# Editing a minibinder against an SCP domain-containing protein

The target is an SCP domain-containing protein from Magnoliopsida, or possibly one domain of it.

Target sequence: MPRTIPRTFSTRTARALVGVGPMTWDDNVAAYAQNYANQRAGDCNLIHSGGQYGENLFWGWDADYSAADAVNSWVSEAADYDYNSNTCAAGKQCGHYTQVVWRNSVRLGCTKVGCNNGGIFIICNYDPPGNFIVQTPY

Starting binder sequence: MAASDRKPNPGLSAAEQAYYLRRIYELAEEAERLAEEIGDLDPEVYKYQNKFHYKYYDDNDYKEALKAAQKYIELLKKRREAKRQ

Here is the predicted structure of the unmutated complex.
């Protein structure tokens, strides 16, 4: 049965659904995320930091979005991901979800900042990074 | 409104897309063999793995993804040589 009901999940919950262990919060990864989010607070532009960590970005407008909202948005991509072929449905993106459930990513750090334009910028960084092309996440 | 960092590429001709995808898959397979041989990768190698991934999956910019893959392989080969010494 395909998944038909995306739910709001923590990172731990999404990983448990596919049989991978939880991540551990890492203060150094979180400090990296905070420092970069502060650089983006002027505009909330979804620009990756270019560093060594895996990275999921989220932007929202006209609501006080939470980290759970960002994770839910990323995990909702599971509905478009086909594990057996390691492919994403045509015209869709699945790389946020595959990073969330990436077995070998074991350290997590996230932050949220408000932006000058009124938006909310949320970032999570993952160490080691996932999403190696040709590899399945778990 | 909420959004993630994903944007579809406006598109390449079918021939251009086939060329870039073929080259990208060839380089991704080579990169995986190199990475498995090396075992432990360093932060600079990780940066270019990330760039290759983002250009390919997030930006659908296959031309830039190919450039990133070429640099990623270059760095993998340098890491392999350093470990052999």
């Amino acid at each position: 049965m395909p998944r038909t009901i995306p739910r709001t999940f923590s990172t731990r919950t999404a990983r448990a659904l596919v049989g991978v262990g939880p991540m551990t919060w890492d203060d150094n990864v979180a400090a990296y995320a905070q420092n970069y989010a502060n650089q983006r607070a002027g505009d909330c532009n979804l620009i990756h930091s270019g560093g060594q960590y895996g990275e999921n970005l989220f932007w929202g407008w006209d609501a006080d979005y939470s980290a759970a909202d960002a994770v839910n948005s990323w995990v909702s991509e599971a509905a478009d991901y086909d594990y057996n072929s390691n492919t994403c449905a045509a015209g869709k993106q699945c790389g946020h979800y595959t990073q969330v459930v990436w077995r070998n990513s074991v350290r997590l750090g996230c932050t949220k900042v408000g932006c000058n334009n009124g938006g909310i910028f949320i970032i999570c960084n993952y160490d080691p990074p996932g999403n190696f092309i040709v590899q399945t996440p778990y | 409104m909420a959004a993630s960092d994903r944007k579809p590429n406006p598109g390449l001709s079918a021939a251009e897309q086939a060329y870039y995808l073929r080259r990208i898959y060839e380089l991704a397979e080579e990169a995986e063999r190199l990475a498995e041989e090396i075992g432990d990768l360093d932060p600079e190698v990780y940066k270019y793995q990330n760039k290759f991934h983002y250009k390919y999956y997030d930006d659908n910019d296959y031309k830039e993804a190919l450039k990133a893959a070429q640099k990623y392989i270059e760095l993998l080969k340098k890491r392999r040589e350093a470990k052999r010494q």

All structures and binding outcomes here are computed predictions, not laboratory measurements.

## Round 1: Met1→Gln

Does Met1→Gln, in the binder's N-terminal strand, disrupt association with the target?

Prediction: No, association is essentially unaffected. Methionine rests on target Trp59 and forms a backbone hydrogen bond with target Trp61. The more polar glutamine only grazes the target around Trp61 and Tyr65, so the old contacts seem dispensable in this design. The starting sequence remains the working design.

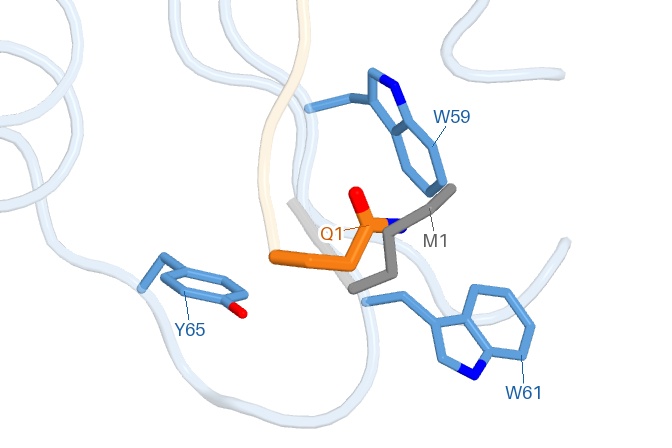
Met1→Gln beside target Trp59, Trp61 and Tyr65, with the old side chain gray, the new one orange and target residues blue. In every panel, a dashed line is a polar contact in that particular model; the text follows the consensus of the predictions, so the two can differ.

## Round 2: Tyr54→Ser

Pick the right word for binding after Tyr54→Ser in the binder's second helix: stronger or weaker?

Prediction: Weaker. Tyrosine lies against target His48 and hydrogen-bonds to the backbone of target Glu55. With serine, the binder cannot be placed reliably, so there are no new contacts to compare. Serine may simply be too short to reach the histidine. Tyr54 stays.

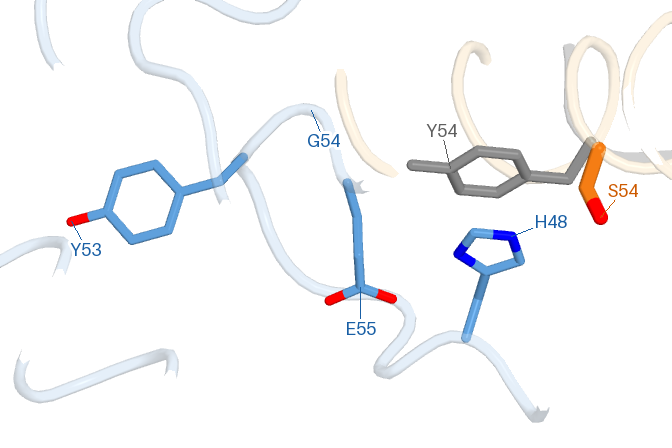
Tyr54→Ser near target His48, Tyr53 and Glu55.

## Round 3: Met1→Ile

A quick check on Met1→Ile at the binder's N-terminus: gain, loss, or wash?

Prediction: A wash. Isoleucine is hydrophobic like methionine, but branched and shorter. It merely brushes target Trp59 and Trp61, giving up methionine's packing and backbone bond. Polar and nonpolar replacements fare alike so far, and the working design keeps Met1.

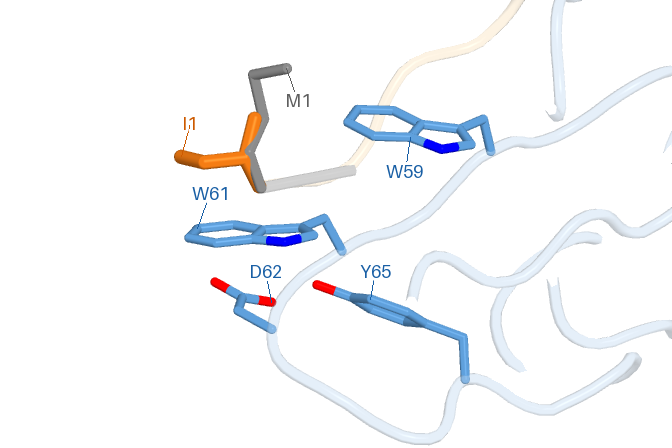
Met1→Ile with target Trp59, Trp61, Asp62 and Tyr65.

## Round 4: Arg6→Asn

Would Arg6→Asn, in the loop after the binder's strand, bind better or worse than the working design?

Prediction: Neither; about the same. The long arginine leans on target Gln93, whereas asparagine makes no lasting contact with the target. The arginine's contact probably contributes little. The edit is not kept.

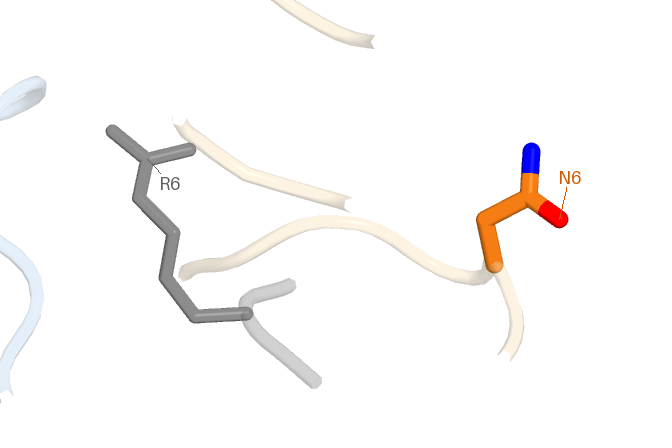
Arg6→Asn, with the old binder laid onto the new pose and no target residue close enough to be drawn.

## Round 5: Gln49→His

How does Gln49→His, in the binder's second helix, change affinity for the target?

Prediction: It probably raises it. Glutamine touches target Phe132 and hydrogen-bonds to the backbone of target Asn131. Histidine keeps the Phe132 contact, adds packing on target Pro129 and bonds to the backbone of target Gly130 instead. Elsewhere, binder Asp58 gains a hydrogen bond to target Gln93.

A flat ring with polar nitrogens plausibly suits this loop, which offers both nonpolar surfaces and exposed backbone. His49 joins the working design.

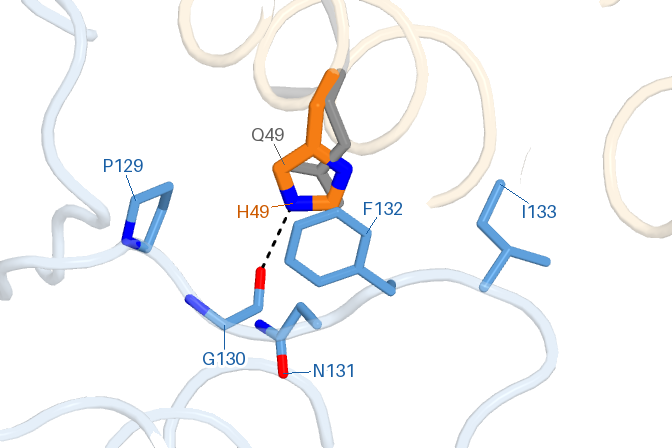
Gln49→His beside target Pro129, Gly130, Asn131 and Phe132.

## Round 6: Arg6→Glu

Does reversing a charge in the binder's loop with Arg6→Glu disrupt association?

Prediction: No, association is little changed. Glutamate gives up arginine's contact with target Gln93 and finds no steady partner, while binder Tyr46 comes off target Phe132. Positive, neutral and negative side chains all fare similarly, suggesting that charge here matters little. Arg6 remains.

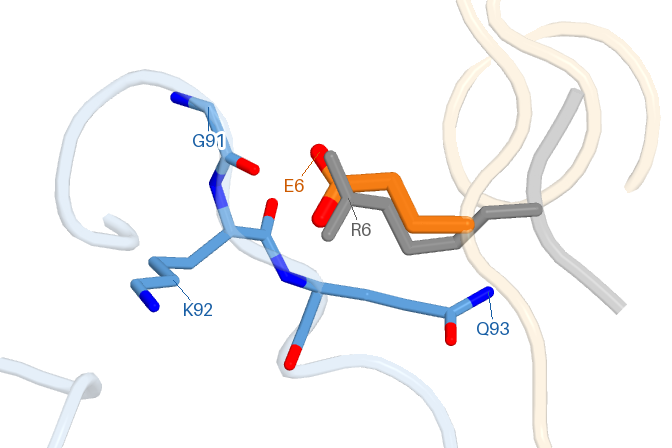
Arg6→Glu near target Gly91, Lys92 and Gln93.

## Round 7: Asn50→Ser

Is binding stronger or weaker with Asn50→Ser in the binder's second helix?

Prediction: Weaker. Asparagine hydrogen-bonds to the backbone of target Gly51, Gln52 and Tyr53, while serine holds only Tyr53. Farther away, binder Leu41 leaves target Phe132, and binder Glu32 shifts from target Gln135 toward Phe132, Ile133 and Val134.

An amide can donate and accept hydrogen bonds across a span that a short hydroxyl cannot cover, which likely explains the loss. Asn50 is retained.

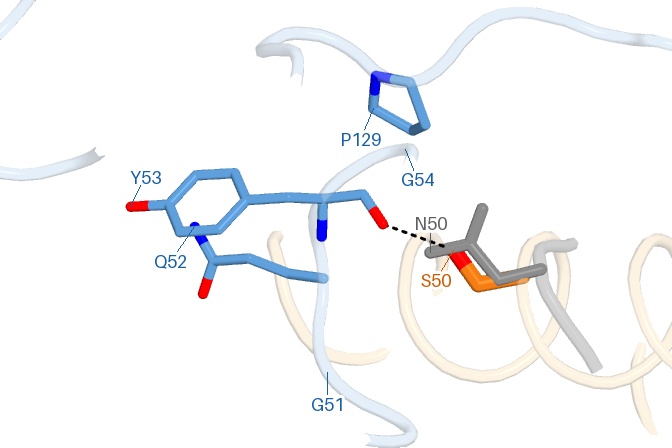
Asn50→Ser at the target loop containing Gly51, Gln52 and Tyr53.

## Round 8: Tyr54→Gln

Is Tyr54→Gln, in the binder's second helix, a gain, a loss, or a wash?

Prediction: A gain. Glutamine still packs against target His48, though tyrosine's bond to the backbone of target Glu55 disappears. Binder Glu32 picks up contact with target Phe132 and backbone bonds to target Ile133 and Val134. It stops packing on target Gln135, and binder Leu41 and Tyr46 lose Phe132.

Set beside the serine result, this suggests that position 54 needs enough length to reach His48, but no aromatic ring. Why glutamine beats tyrosine is less clear, since a similar Glu32 shift accompanies the loss in round 7. Gln54 is carried forward.

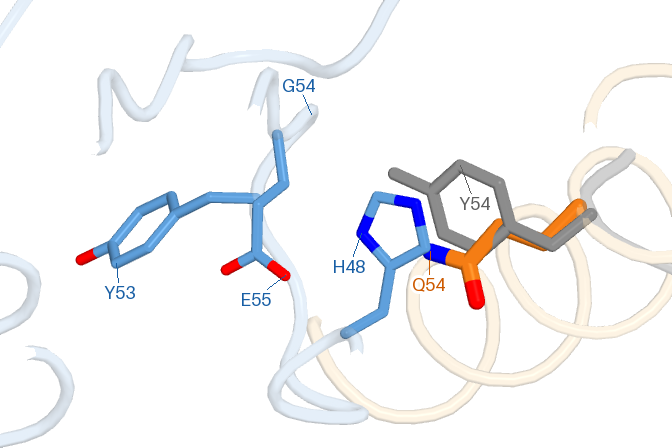
Tyr54→Gln near target His48, Gly54 and Glu55.

## Round 9: Tyr25→Lys

Would Tyr25→Lys, in the binder's first helix, bind better or worse than the working design?

Prediction: Far worse. Tyrosine covers target Ile133 and Val134, and the lysine variant yields no dependable model of the complex. A flexible, charged side chain is presumably a poor substitute for a broad ring on this hydrophobic patch. Tyr25 stays.

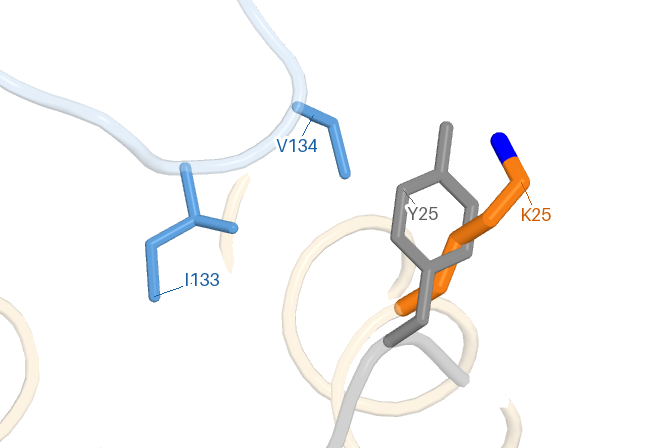
Tyr25→Lys opposite target Ile133 and Val134.

## Round 10: Asn60→Met

What does Asn60→Met, in the loop after the binder's second helix, do to affinity?

Prediction: It probably raises it. Asparagine has no stable contact with the target, but the longer, nonpolar methionine settles against target Gly91. Binder Tyr57 also gains packing on target Gly95 and a bond to the backbone of target Asn131, and binder Met1 packs on target Trp59.

Glycine leaves its backbone uncovered, and a flexible methionine may lie across it well, extending the interface. Met60 enters the working design.

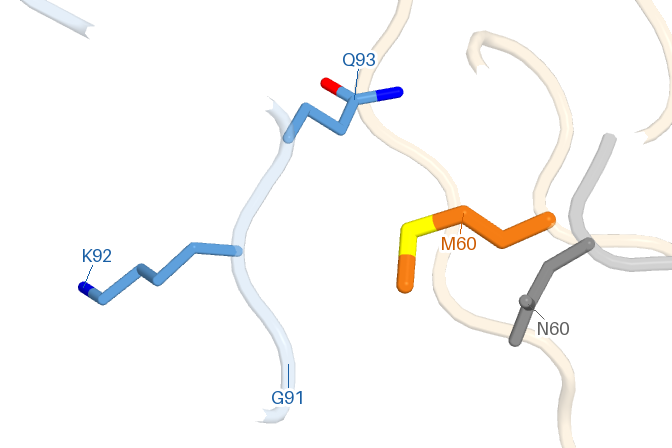
Asn60→Met beside target Gly91, Lys92 and Gln93.

## Round 11: Met1→Gln

Does Met1→Gln disrupt association in a binder that now carries His49, Gln54 and Met60?

Prediction: Yes, severely. Glutamine preserves the backbone's hydrogen bonds to target Trp61 and Asp62, but loses methionine's packing on target Trp59. Binder Glu32 also loses target Phe132 and its backbone bonds to target Ile133 and Val134, packing on Gln135 instead.

The same edit is neutral in round 1, where the Trp59 contact also goes, so that contact alone does not explain the drop. An edit's effect can depend on the rest of the design. Met1 is kept.

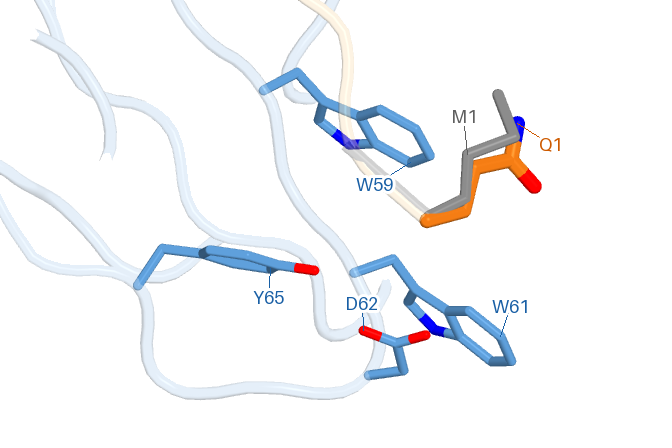
Met1→Gln with target Trp59, Trp61, Asp62 and Tyr65.

## Round 12: Pro43→Ser

Which word fits binding after Pro43→Ser, early in the binder's second helix: stronger or weaker?

Prediction: Neither; about equal. Proline and serine both sit against target Gln52. Both are small and common near the start of a helix, so the contact apparently does not require proline's ring. The working design is unchanged.

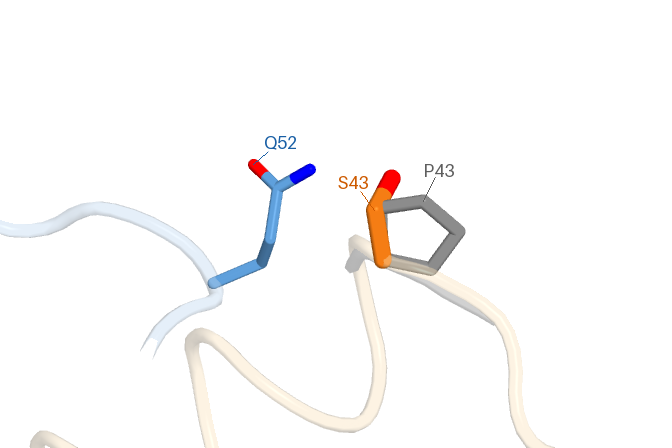
Pro43→Ser next to target Gln52.

## Round 13: Tyr57→His

A quick check on Tyr57→His, late in the binder's second helix: gain, loss, or wash?

Prediction: A wash. Like tyrosine, histidine packs on target Gly95 and Asn131 and bonds to the Asn131 backbone, but it misses target Ile133. Binder His53 trades its bond to that backbone for packing on Asn131. The smaller polar ring seems to do the essential work. Tyr57 remains.

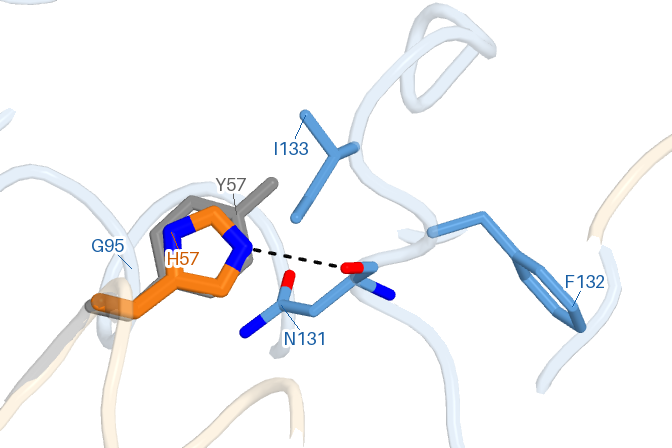
Tyr57→His among target Gly95, Asn131 and Ile133.

## Round 14: Tyr25→Gln

Would the binder do better or worse than the working design with Tyr25→Gln in its first helix?

Prediction: Much worse. Tyrosine rests on target Val134, while glutamine makes no consistent contact. Along the same helix, binder Glu29 loses Val134, and Glu32 loses target Phe132 and its bond to the backbone of target Ile133. Contacts gained elsewhere, including binder Leu41 on Phe132, do not compensate.

Neutral glutamine fares badly just as lysine does, which points to the missing ring more than to charge. Tyr25 is retained.

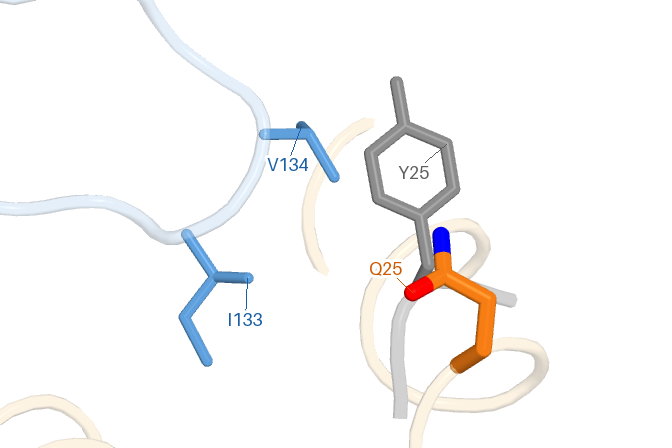
Tyr25→Gln facing target Ile133 and Val134.

## Round 15: Ala2→Arg

How does Ala2→Arg, in the binder's strand, change affinity?

Prediction: It probably leaves it unchanged. Alanine touches target Phe58 and Tyr65, and arginine keeps only Phe58. Binder Met1 loses its packing on target Trp59 and its backbone bond to target Trp61, but gains a bond to Tyr65. The strand's tip seems able to rearrange around a larger side chain. The edit is set aside.

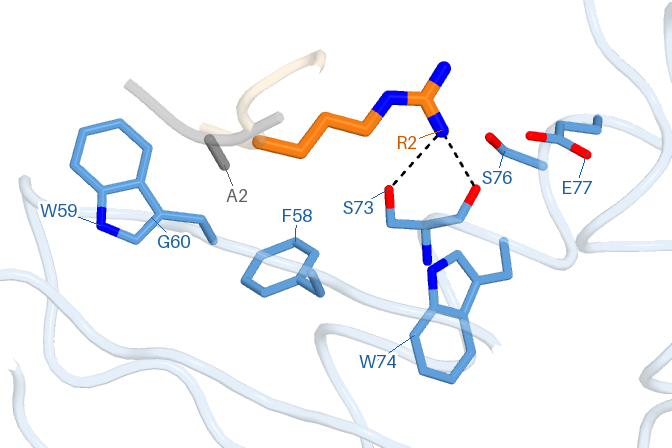
Ala2→Arg near target Phe58, Trp59, Trp74 and Glu77.

## Round 16: Glu32→Lys

Does Glu32→Lys, in the binder's first helix, disrupt association with the target?

Prediction: Yes, drastically. Glutamate packs on target Phe132 and Val134, and hydrogen-bonds to the backbone of target Ile133, Val134 and Gln135 as well as to the Gln135 side chain. With lysine, no trustworthy binding arrangement emerges.

A carboxylate can accept hydrogen bonds from a run of backbone NH groups. Lysine's charged amine can only donate, which is the likely problem. Glu32 stays.

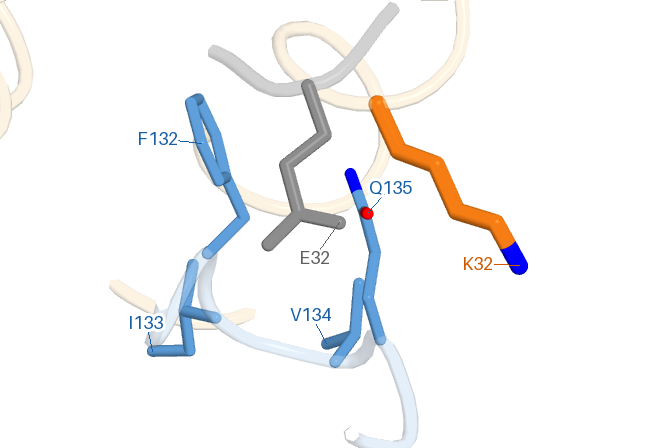
Glu32→Lys beside target Phe132, Ile133, Val134 and Gln135.

## Round 17: Asp5→Ser

Stronger or weaker: how does the binder hold the target after Asp5→Ser, just past its strand?

Prediction: Stronger. Aspartate hydrogen-bonds to target His48, whereas serine bonds to target Gln93. The backbone of neighboring binder Ser4 gains a bond to target His96, and that of binder Met1 switches from target Asp62 to Tyr65.

A smaller, uncharged side chain may let this loop settle against Gln93 and His96. Ser5 becomes part of the working design.

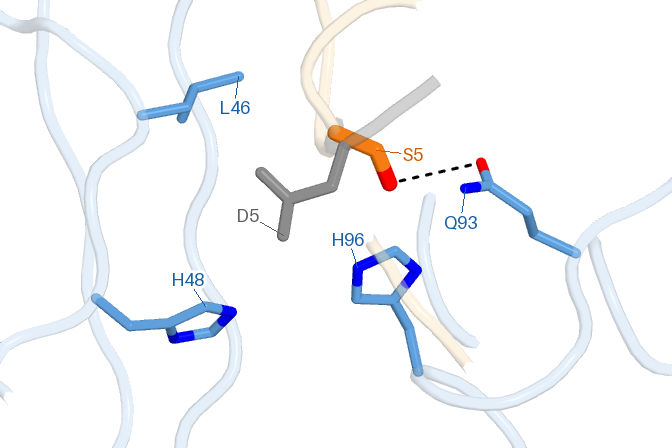
Asp5→Ser among target Leu46, His48, Gln93 and His96.

## Round 18: Ala3→Val

Does Ala3→Val, in the binder's strand, come out as a gain, a loss, or a wash?

Prediction: A wash. Valine keeps alanine's backbone pairing with target Trp59 and adds packing on Trp59 and target Leu46. Binder Met1 also regains its bond to target Asp62. Valine generally suits strands, yet the added contacts bring no predicted benefit, perhaps because the backbone does the main work here. Ala3 remains.

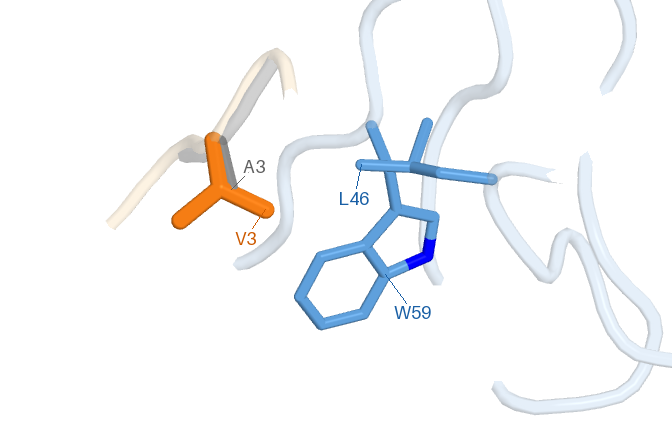
Ala3→Val beside target Leu46 and Trp59.

## Round 19: Ala35→Tyr

Would Ala35→Tyr, in the binder's first helix, bind better or worse than the working design?

Prediction: Far worse. Alanine only skims target Phe132, and the much larger tyrosine does no more. Meanwhile, binder Glu29 loses target Val134, and binder Glu32 loses Phe132 and its bond to the backbone of target Ile133. The bulky ring may unsettle how this helix sits without adding useful packing. Ala35 is kept.

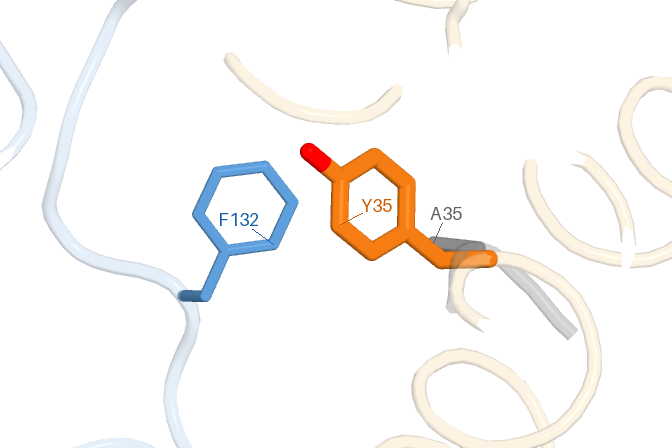
Ala35→Tyr near target Phe132.

## What the target wants from a binder

The best design is the working design from round 17, which carries Asp5→Ser, Gln49→His, Tyr54→Gln and Asn60→Met. It is predicted to bind far better than the starting design, with a confidently modelled interface.

Final binder sequence: MAASSRKPNPGLSAAEQAYYLRRIYELAEEAERLAEEIGDLDPEVYKYHNKFHQKYYDDMDYKEALKAAQKYIELLKKRREAKRQ

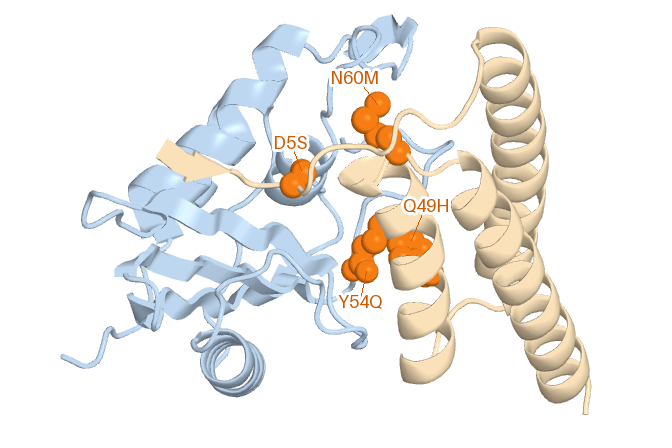
The whole final complex, with the target pale blue, the binder pale orange and the side chains that differ from the start as orange spheres.

The predictions favor a firm hold on the target loop from Pro129 to Gln135. Binder position 25 appears to need a broad ring such as tyrosine over target Ile133 and Val134, and position 32 a hydrogen-bond acceptor such as glutamate for the exposed backbone. A polar ring suits binder positions 49 and 57, with histidine preferred to glutamine at 49. Binder Phe52, His53 and Tyr56 also surround target Ile133, though they are untested.

At the target loop from His48 to Tyr53, the predictions favor amides with enough reach: binder Asn50 for the backbone and Gln54 for His48. Around target Gly91 and Gln93, they favor a flexible nonpolar residue at binder position 60 and a small, neutral polar one at position 5. The binder's N-terminal strand pairs with the target backbone at Trp59 and Trp61, and binder positions 2, 3, 6 and 43 tolerate the replacements tried.

The predictions argue against lysine or glutamine at binder position 25, a positive charge at 32, a bulky ring at 35 and shortening 50 or 54 to serine. They also favor keeping Met1, since glutamine there is harmless in the starting design but very costly in a later one.